# Side-chain changes in a minibinder against trans-aconitate 2-methyltransferase

Target, a bacterial trans-aconitate 2-methyltransferase: MMNYNEEVKNAFDDWAATYESDVVPKLDSRGYGYYELAEVIVSYLSDDLKRKNVLELGVGTGVLGECVKKVAPDIEIDGLDISSEMLKKAKEKDIYNNLYLGSADEHLYDEQRSFIYSAFMFHSVKEQEMLLSKIADSLSSAGMFILVDLVPNMKVLSDDANFNTHSIKYEHGAPAMYKTCAEMVDLIENSPFELVELKKLGISKDYNHYLFALRKGV

Starting design, a 65-residue minibinder: MTKKELLLEQLDEVFEAYDKFMGKGFFSSISAKDIKLAEKIAKEKALKIKKEYKKAVDNGDDELV

The predicted pose of the binder on its target:
């Protein structure tokens, strides 16, 4: 029996060949695209933060990282993804300095970062509390983590009699640890982070899209 | 329509109101306190309607409204 992270890896390895064609047009139909997402993420990278120690978690095929590089060409980005097939495609984008293979909650964060961002990955992470602690430990003083993710809308949640999210699987059969927006706020408030800003980015058929701007406390 | 059908329609209206609140003003800042309250209210309304729906089902109530 495969463990959780092996199931996630296998699902995204299988999806990698069609991922961009499946995902990129869907985001546009939600009222924004990856370039607009990159702009809002980069807007949190103030002049005070180093632009050479940036980490993207869950790079997928590298579409967002490519857009971030277009918005801010001086940024040097390292990337992490659990899927080796996704990383092969991200490497072809030729915009990442280093690419690491592994799950975000098991990765060794042995390099200090000034800025970390993640989009559409956090719901796939099993140990979300541990991940937030690891990210906070790896960030410099006043460093930021920009977390963008999907939150099931209320209609999807209503399939459970108590509105519990733990039975909801991702569309391609990967296990997921979905939270409501209120549950995400509670998770962050119990972490080493301060929630600086919460933005509603968009809505799709089954999901609301949120950005959580997190700052490491001093 | 039946009472059961009316209750399901009312439930959908609760969900649409919550999702429209959360979807309005794309890229705008939202208060964490407001989100927690809106979610609590939506869940409370939905649970009340679901309770009434279960009563209608358990009683075999196919009454038209």
């Amino acid at each position: 029996m495969m463990n959780y992270n092996e199931e996630v890896k296998n699902a995204f390895d299988d999806w990698a060949a069609t991922y961009e064609s499946d995902v990129v047009p869907k985001l546009d139909s939600r009222g924004y695209g990856y370039y607009e997402l990159a702009e809002v993420i980069v807007s949190y990278l103030s002049d005070d933060l180093k632009r050479k120690n940036v980490l993207e978690l869950g790079v997928g095929t590298g579409v967002l990282g490519e857009c971030v590089k277009k918005v801010a060409p001086d940024i040097e980005i390292d990337g992490l993804d659990i899927s080796s097939e996704m990383l092969k495609k991200a490497k072809e984008k030729d915009i990442y300095n280093n690419l690491y293979l592994g799950s975000a909650d098991e990765h060794l964060y042995d390099e200090q970062r000034s800025f970390i961002y993640s989009a559409f990955m956090f719901h796939s992470v099993k140990e979300q509390e541990m991940l937030l602690s690891k990210i906070a430990d790896s960030l410099s003083s006043a460093g930021m983590f920009i977390l963008v993710d999907l939150v099931p809308n209320m209609k999807v949640l209503s399939d459970d009699a108590n509105f519990n999210t733990h039975s909801i699987k991702y569309e391609h059969g990967a296990p997921a640890m979905y939270k409501t927006c209120a549950e995400m706020v509670d998770l962050i408030e119990n972490s080493p982070f301060e929630l600086v800003e919460l933005k509603k980015l968009g809505i799709s058929k089954d999901y609301n899209h949120y950005l959580f701007a997190l700052r490491k406390g001093v | 329509m039946t009472k059961k059908e009316l209750l399901l329609e009312q439930l959908d209206e609760v969900f649409e109101a919550y999702d429209k609140f959360m979807g309005k003003g794309f890229f705008s800042s939202i208060s964490a306190k407001d989100i927690k309250l809106a979610e609590k209210i939506a869940k409370e309304k939905a649970l009340k309607i679901k309770k009434e729906y279960k009563k209608a089902v358990d009683n075999g109530d196919d009454e038209l409204v």

The binder meets the target with two helices and a short strand between them. The strand and its adjoining loop form backbone hydrogen bonds with target Leu198 and Lys200. The first helix lies against target Met154, Lys155 and Ser158, while the second runs from target Val185 and Ala182 to the loop bearing Phe163. All complexes described here are computer models, and the binding outcomes are predicted from them rather than measured.

## 1. Lysine in place of Ala32

Lysine in place of Ala32, early in the binder's second helix, is expected to make little difference. Alanine rests against target Val185. Lysine keeps that contact, reaches target Leu195 and forms a salt bridge with Glu189, yet these additions bring no predicted gain. The starting sequence remains the working design.

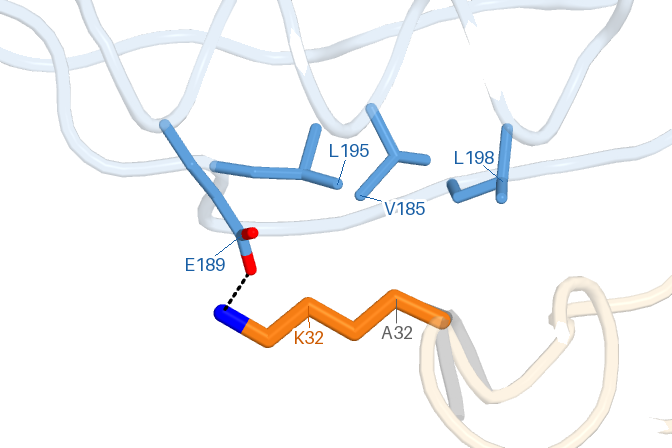
Lysine (orange) in place of binder Ala32 (gray), with target Val185, Glu189, Leu195 and Leu198 in blue. In every panel, a dashed line is a polar contact in that particular model; only those that persist from model to model count as bonds in the text.

## 2. Phenylalanine in place of Lys50

Phenylalanine in place of Lys50, farther along the same helix, is expected to hurt. Lysine hydrogen-bonds to the backbone of target Ser158 and lies against Phe163, whereas the ring meets only target Ala161. Phenylalanine has no side-chain donor for that hydrogen bond, which may explain part of the cost. Lys50 stays.

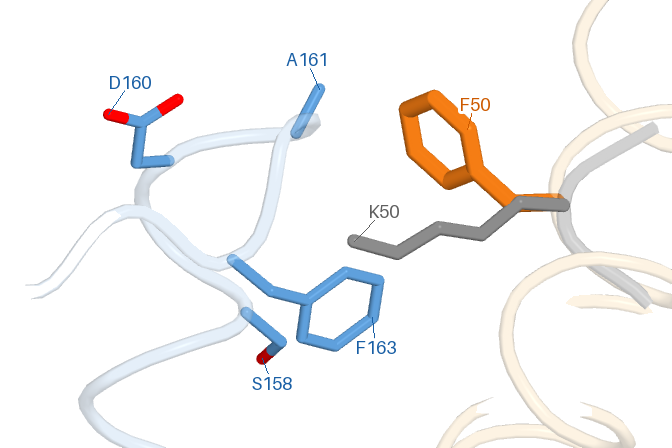
Phenylalanine in place of binder Lys50, with target Ser158, Ala161 and Phe163.

## 3. Tyrosine in place of Ile35

The mutant with tyrosine in place of Ile35, in the second helix, is expected to be a weaker binder. Isoleucine sits against target Cys181 and Leu198. The tyrosine mutant cannot be placed reliably, so crowding by the larger ring is only a possible explanation. The mutation is dropped.

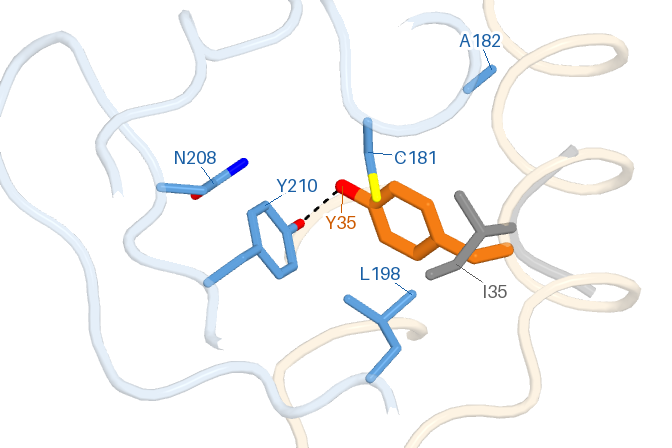
Tyrosine in place of binder Ile35, with target Cys181, Leu198 and Tyr210.

## 4. Arginine in place of Ala46

Arginine in place of Ala46, also in the second helix, is expected to hurt. Alanine's methyl group meets the ring of target Phe163. Arginine gives this up and only grazes target Met154 and Leu157, suggesting that a long, charged side chain suits this nonpolar spot poorly. Ala46 is retained.

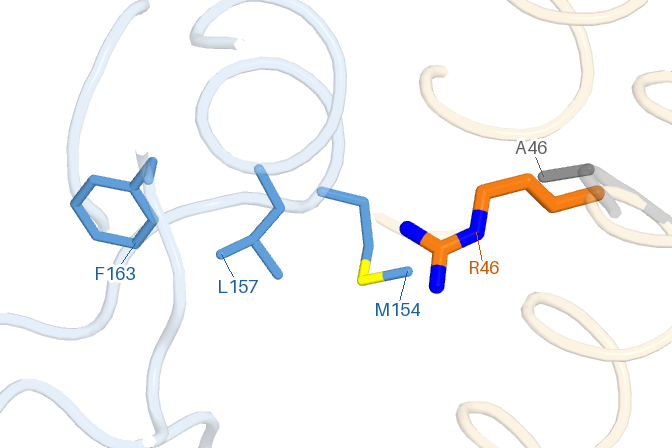
Arginine in place of binder Ala46, with target Met154, Leu157 and Phe163.

## 5. Glycine in place of Phe27

With glycine in place of Phe27, in the strand, the mutant is expected to be a stronger binder. Phe27 contacts target Tyr32, Val40 and Leu201, while glycine keeps only the backbone hydrogen bond to target Lys200. However, binder Phe26 leaves target Gly202 and settles against target Tyr32, Glu36 and Val40. Removing one ring apparently lets its neighbor take over the patch, perhaps aided by glycine's flexibility. This mutant becomes the working design.

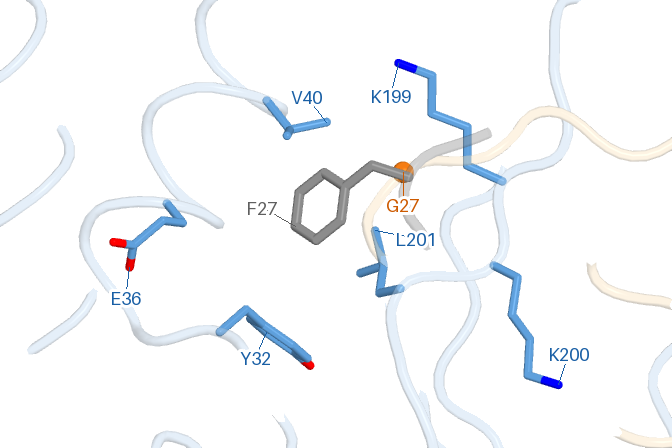
Glycine in place of binder Phe27, with target Tyr32, Glu36, Val40, Lys200 and Leu201.

## 6. Valine in place of Glu39

Valine in place of Glu39, in the second helix, is expected to hurt. Glutamate hydrogen-bonds to target Thr180 and the backbone of Ala182; valine merely brushes Ala182. Binder Ile35 gains contact with target Leu198, but binder Lys36 and Lys50 lose their packing against target Ala182 and Ser158, respectively. The missing hydrogen bonds are the likeliest cause, and Glu39 stays.

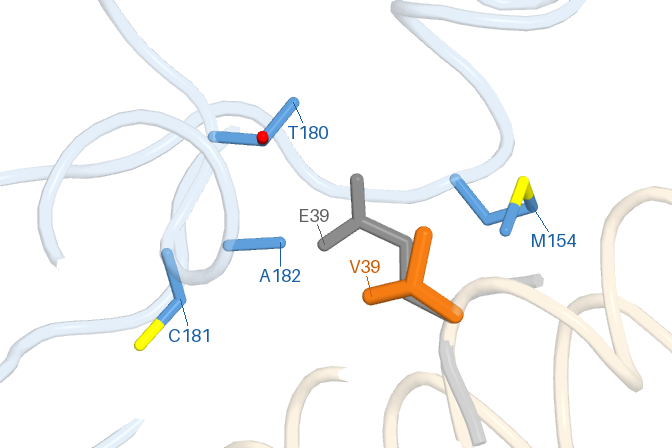
Valine in place of binder Glu39, with target Thr180, Cys181 and Ala182.

## 7. Serine in place of Gly27

Serine in place of Gly27 is expected to leave binding about the same. The binder shifts, and position 27 trades its backbone hydrogen bond with target Lys200 for faint contact with Val196 and Glu197. Binder Phe26 leaves target Tyr32, Glu36 and Val40 for packing and backbone pairing with target Leu198, while binder Met22 reaches target Cys181. The gains may offset the losses. The working design keeps glycine.

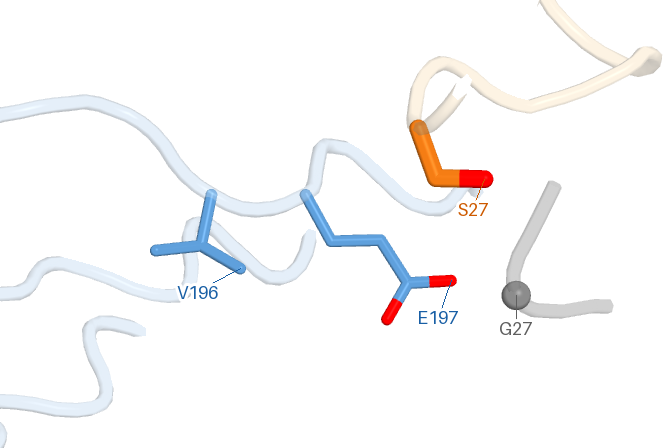
Serine in place of binder Gly27, with the old binder overlaid on the new pose beside target Val196 and Glu197.

## 8. Tyrosine in place of Ala46

Tyrosine in place of Ala46 is expected to give a weaker binder. The side chain meets target Ser158 instead of Phe163. Binder Lys50 loses its hydrogen bond and packing with that serine, and binder Lys36 loses target Ala182. Like arginine, tyrosine seems too large to sit where the methyl group does, so alanine remains.

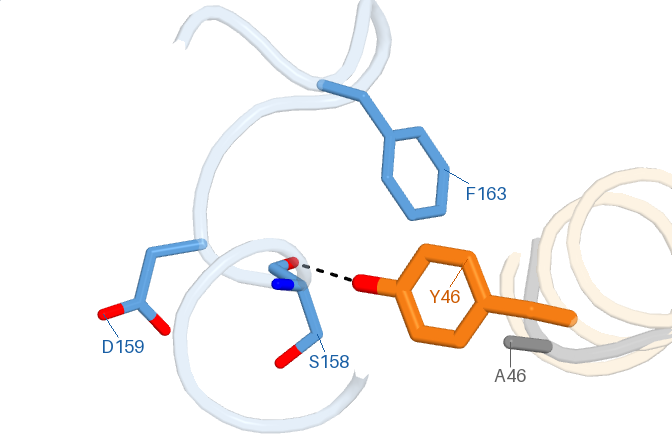
Tyrosine in place of binder Ala46, with target Ser158, Asp159 and Phe163.

## 9. Arginine in place of Gly27

Arginine in place of Gly27 is expected to hurt severely. The backbone hydrogen bond from position 27 to target Lys200 disappears, and arginine only skims target Glu36. New hydrogen bonds from binder Met22 to target Lys200 and from binder Lys50 to target Asp160 do not compensate. Serine loses the same backbone bond without penalty, so arginine's bulk or charge probably contributes. Glycine is kept.

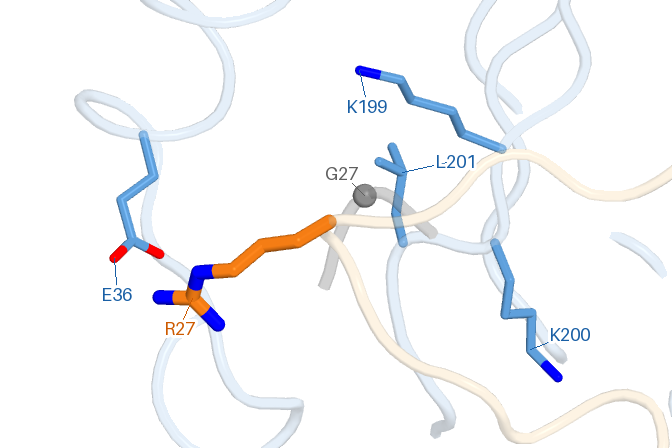
Arginine in place of binder Gly27, with target Glu36, Lys199, Lys200 and Leu201.

## 10. Serine in place of Tyr18

The mutant carrying serine in place of Tyr18, in the first helix, is expected to be a weaker binder. The ring lies against target Met154, which serine scarcely reaches. Binder Asp12 gains a salt bridge with target Lys155, and binder Glu39 a hydrogen bond to the backbone of target Cys181, but covering the methionine appears to matter more. Tyr18 stays.

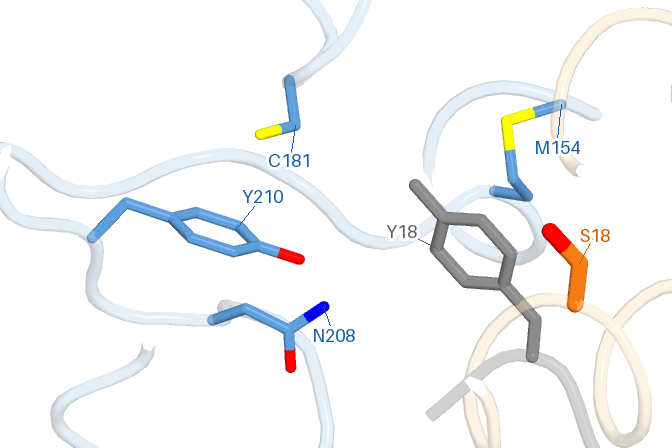
Serine in place of binder Tyr18, with target Met154, Cys181, Asn208 and Tyr210.

## 11. Isoleucine in place of Leu47

Isoleucine in place of Leu47, in the second helix, is expected to be neutral. Both side chains contact target Phe163, consistent with their similar size and nonpolar character. Binder Lys50 loses its packing against target Ser158 at no evident cost. The working design retains leucine.

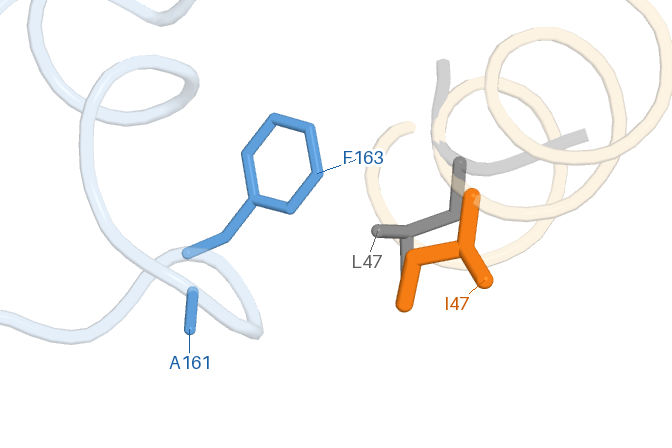
Isoleucine in place of binder Leu47, with target Ala161 and Phe163.

## 12. Alanine in place of Ile35

Alanine in place of Ile35 is expected to help. In the working design isoleucine rests on target Cys181, whereas alanine makes only light contact with Cys181 and Leu198. Binder Gly27 gains a backbone hydrogen bond to target Lys199, and binder Ile30 loses contact with target Lys200. A smaller residue may let the helix and strand seat more comfortably, which also fits the tyrosine result. The working design now carries Gly27 and Ala35.

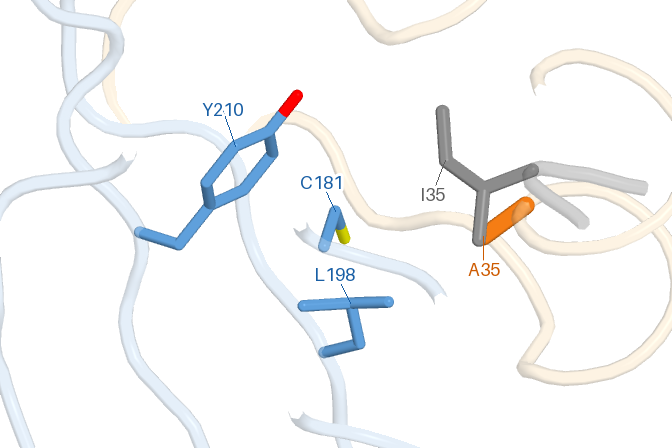
Alanine in place of binder Ile35, with target Cys181, Leu198 and Tyr210.

## 13. Phenylalanine in place of Lys36

Phenylalanine in place of Lys36, in the second helix, is expected to hurt. Lysine lies across target Ala182 and Val185 and forms salt bridges with Asp186 and Glu189. The ring keeps the nonpolar contacts but sits uncharged against target Asp186, and binder Gly27 loses its bond to target Lys199. A bulky hydrophobic group beside acidic residues is plausibly unfavorable. Lys36 remains.

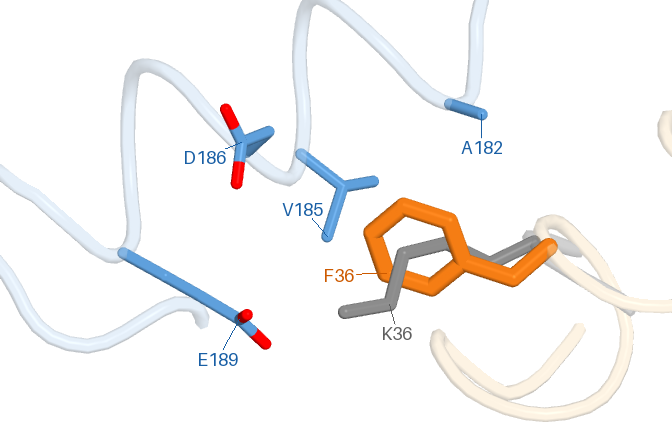
Phenylalanine in place of binder Lys36, with target Ala182, Val185, Asp186 and Glu189.

## 14. Valine in place of Ala32

With valine in place of Ala32, the mutant is expected to be a weaker binder. Alanine now only brushes target Val185, Glu189 and Leu195, and valine meets Val185 more firmly. However, binder Gly27 loses its bond to target Lys199, and binder Lys36 loses target Ala182. Valine branches close to the backbone and may nudge the helix in a way that flexible lysine, tested in the starting design, does not. Ala32 stays.

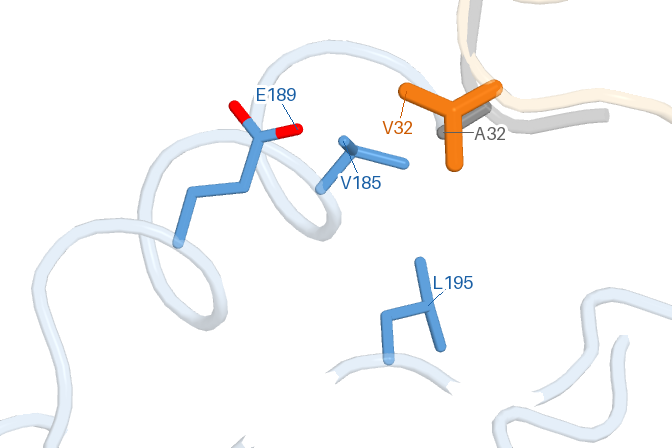
Valine in place of binder Ala32, with target Val185, Glu189 and Leu195.

## 15. Tryptophan in place of Leu47

Tryptophan in place of Leu47 is expected neither to help nor to hurt. Leucine's contact with target Phe163 gives way to a glancing one with Ala161. The lack of a penalty suggests that position 47 contributes little, and the mutation is not carried forward.

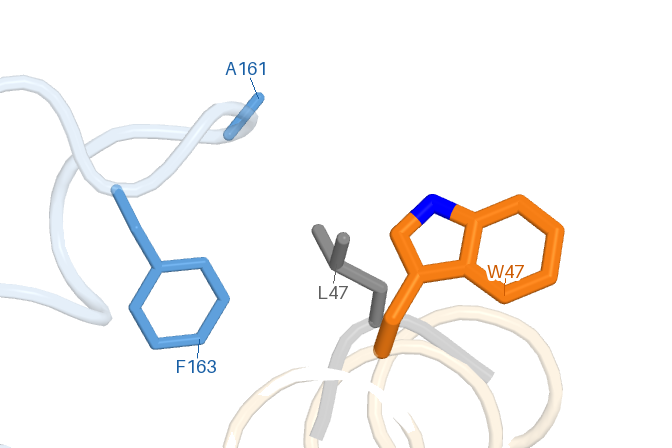
Tryptophan in place of binder Leu47, with target Ala161 and Phe163.

## 16. Glutamate in place of Asp12

Glutamate in place of Asp12, in the first helix, is expected to change little. Either acid forms a salt bridge with target Lys155, whose flexible side chain can presumably accommodate the extra methylene group. Asp12 is kept.

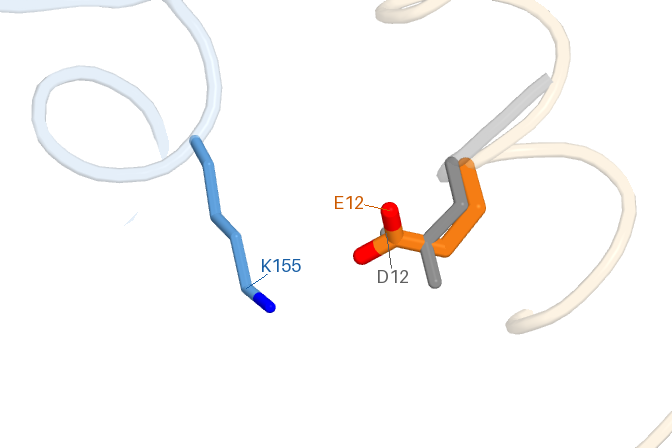
Glutamate in place of binder Asp12, with target Lys155.

## 17. Threonine in place of Lys36

The mutant with threonine in place of Lys36 is expected to bind about as well as the working design. Threonine keeps contact with target Ala182 but loses Val185 and the salt bridges to Asp186 and Glu189. Those bridges therefore seem dispensable, and phenylalanine's penalty more likely comes from its ring than from the lost charge. Lysine stays.

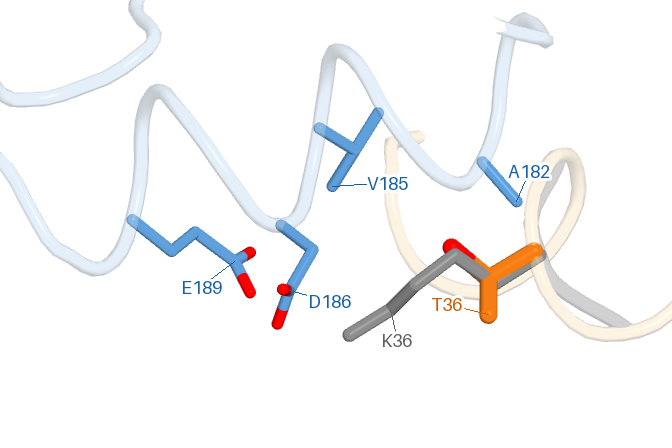
Threonine in place of binder Lys36, with target Ala182, Val185, Asp186 and Glu189.

## The final design

The best design overall has glycine in place of Phe27 and alanine in place of Ile35, and it is expected to be a much stronger binder than the start.

Final sequence: MTKKELLLEQLDEVFEAYDKFMGKGFGSSISAKDAKLAEKIAKEKALKIKKEYKKAVDNGDDELV

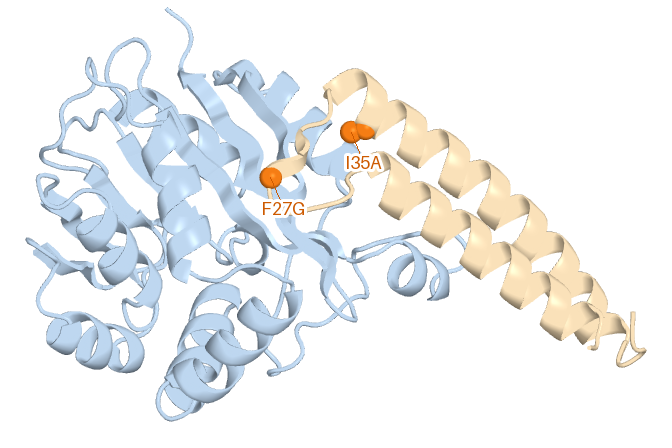
The whole final complex, with the target in pale blue, the binder in pale orange and the side chains that differ from the start as orange spheres.

## What this target wants from a binder

The predictions favor a binder whose residues 27 to 30 pair through their backbone with the target strand at Leu198 to Lys200. Glycine suits position 27, with the ring of binder Phe26 covering target Tyr32 and Val40. Serine is tolerated there in a shifted pose, while phenylalanine and especially arginine are disfavored.

On the binder's helices, the models favor an aromatic residue at 18 against target Met154, glutamate at 39 to hydrogen-bond with target Thr180 and Ala182, and lysine at 50 to reach the backbone of target Ser158. Alanine is preferred at 35, facing target Cys181, and at 46, facing target Phe163.

Binder position 47 accepts different hydrophobic residues, 12 accepts either acid, and salt bridges from 32 or 36 bring no clear predicted benefit. The predictions argue against large side chains at binder positions 27, 35 and 46, valine at 32 and phenylalanine at 36.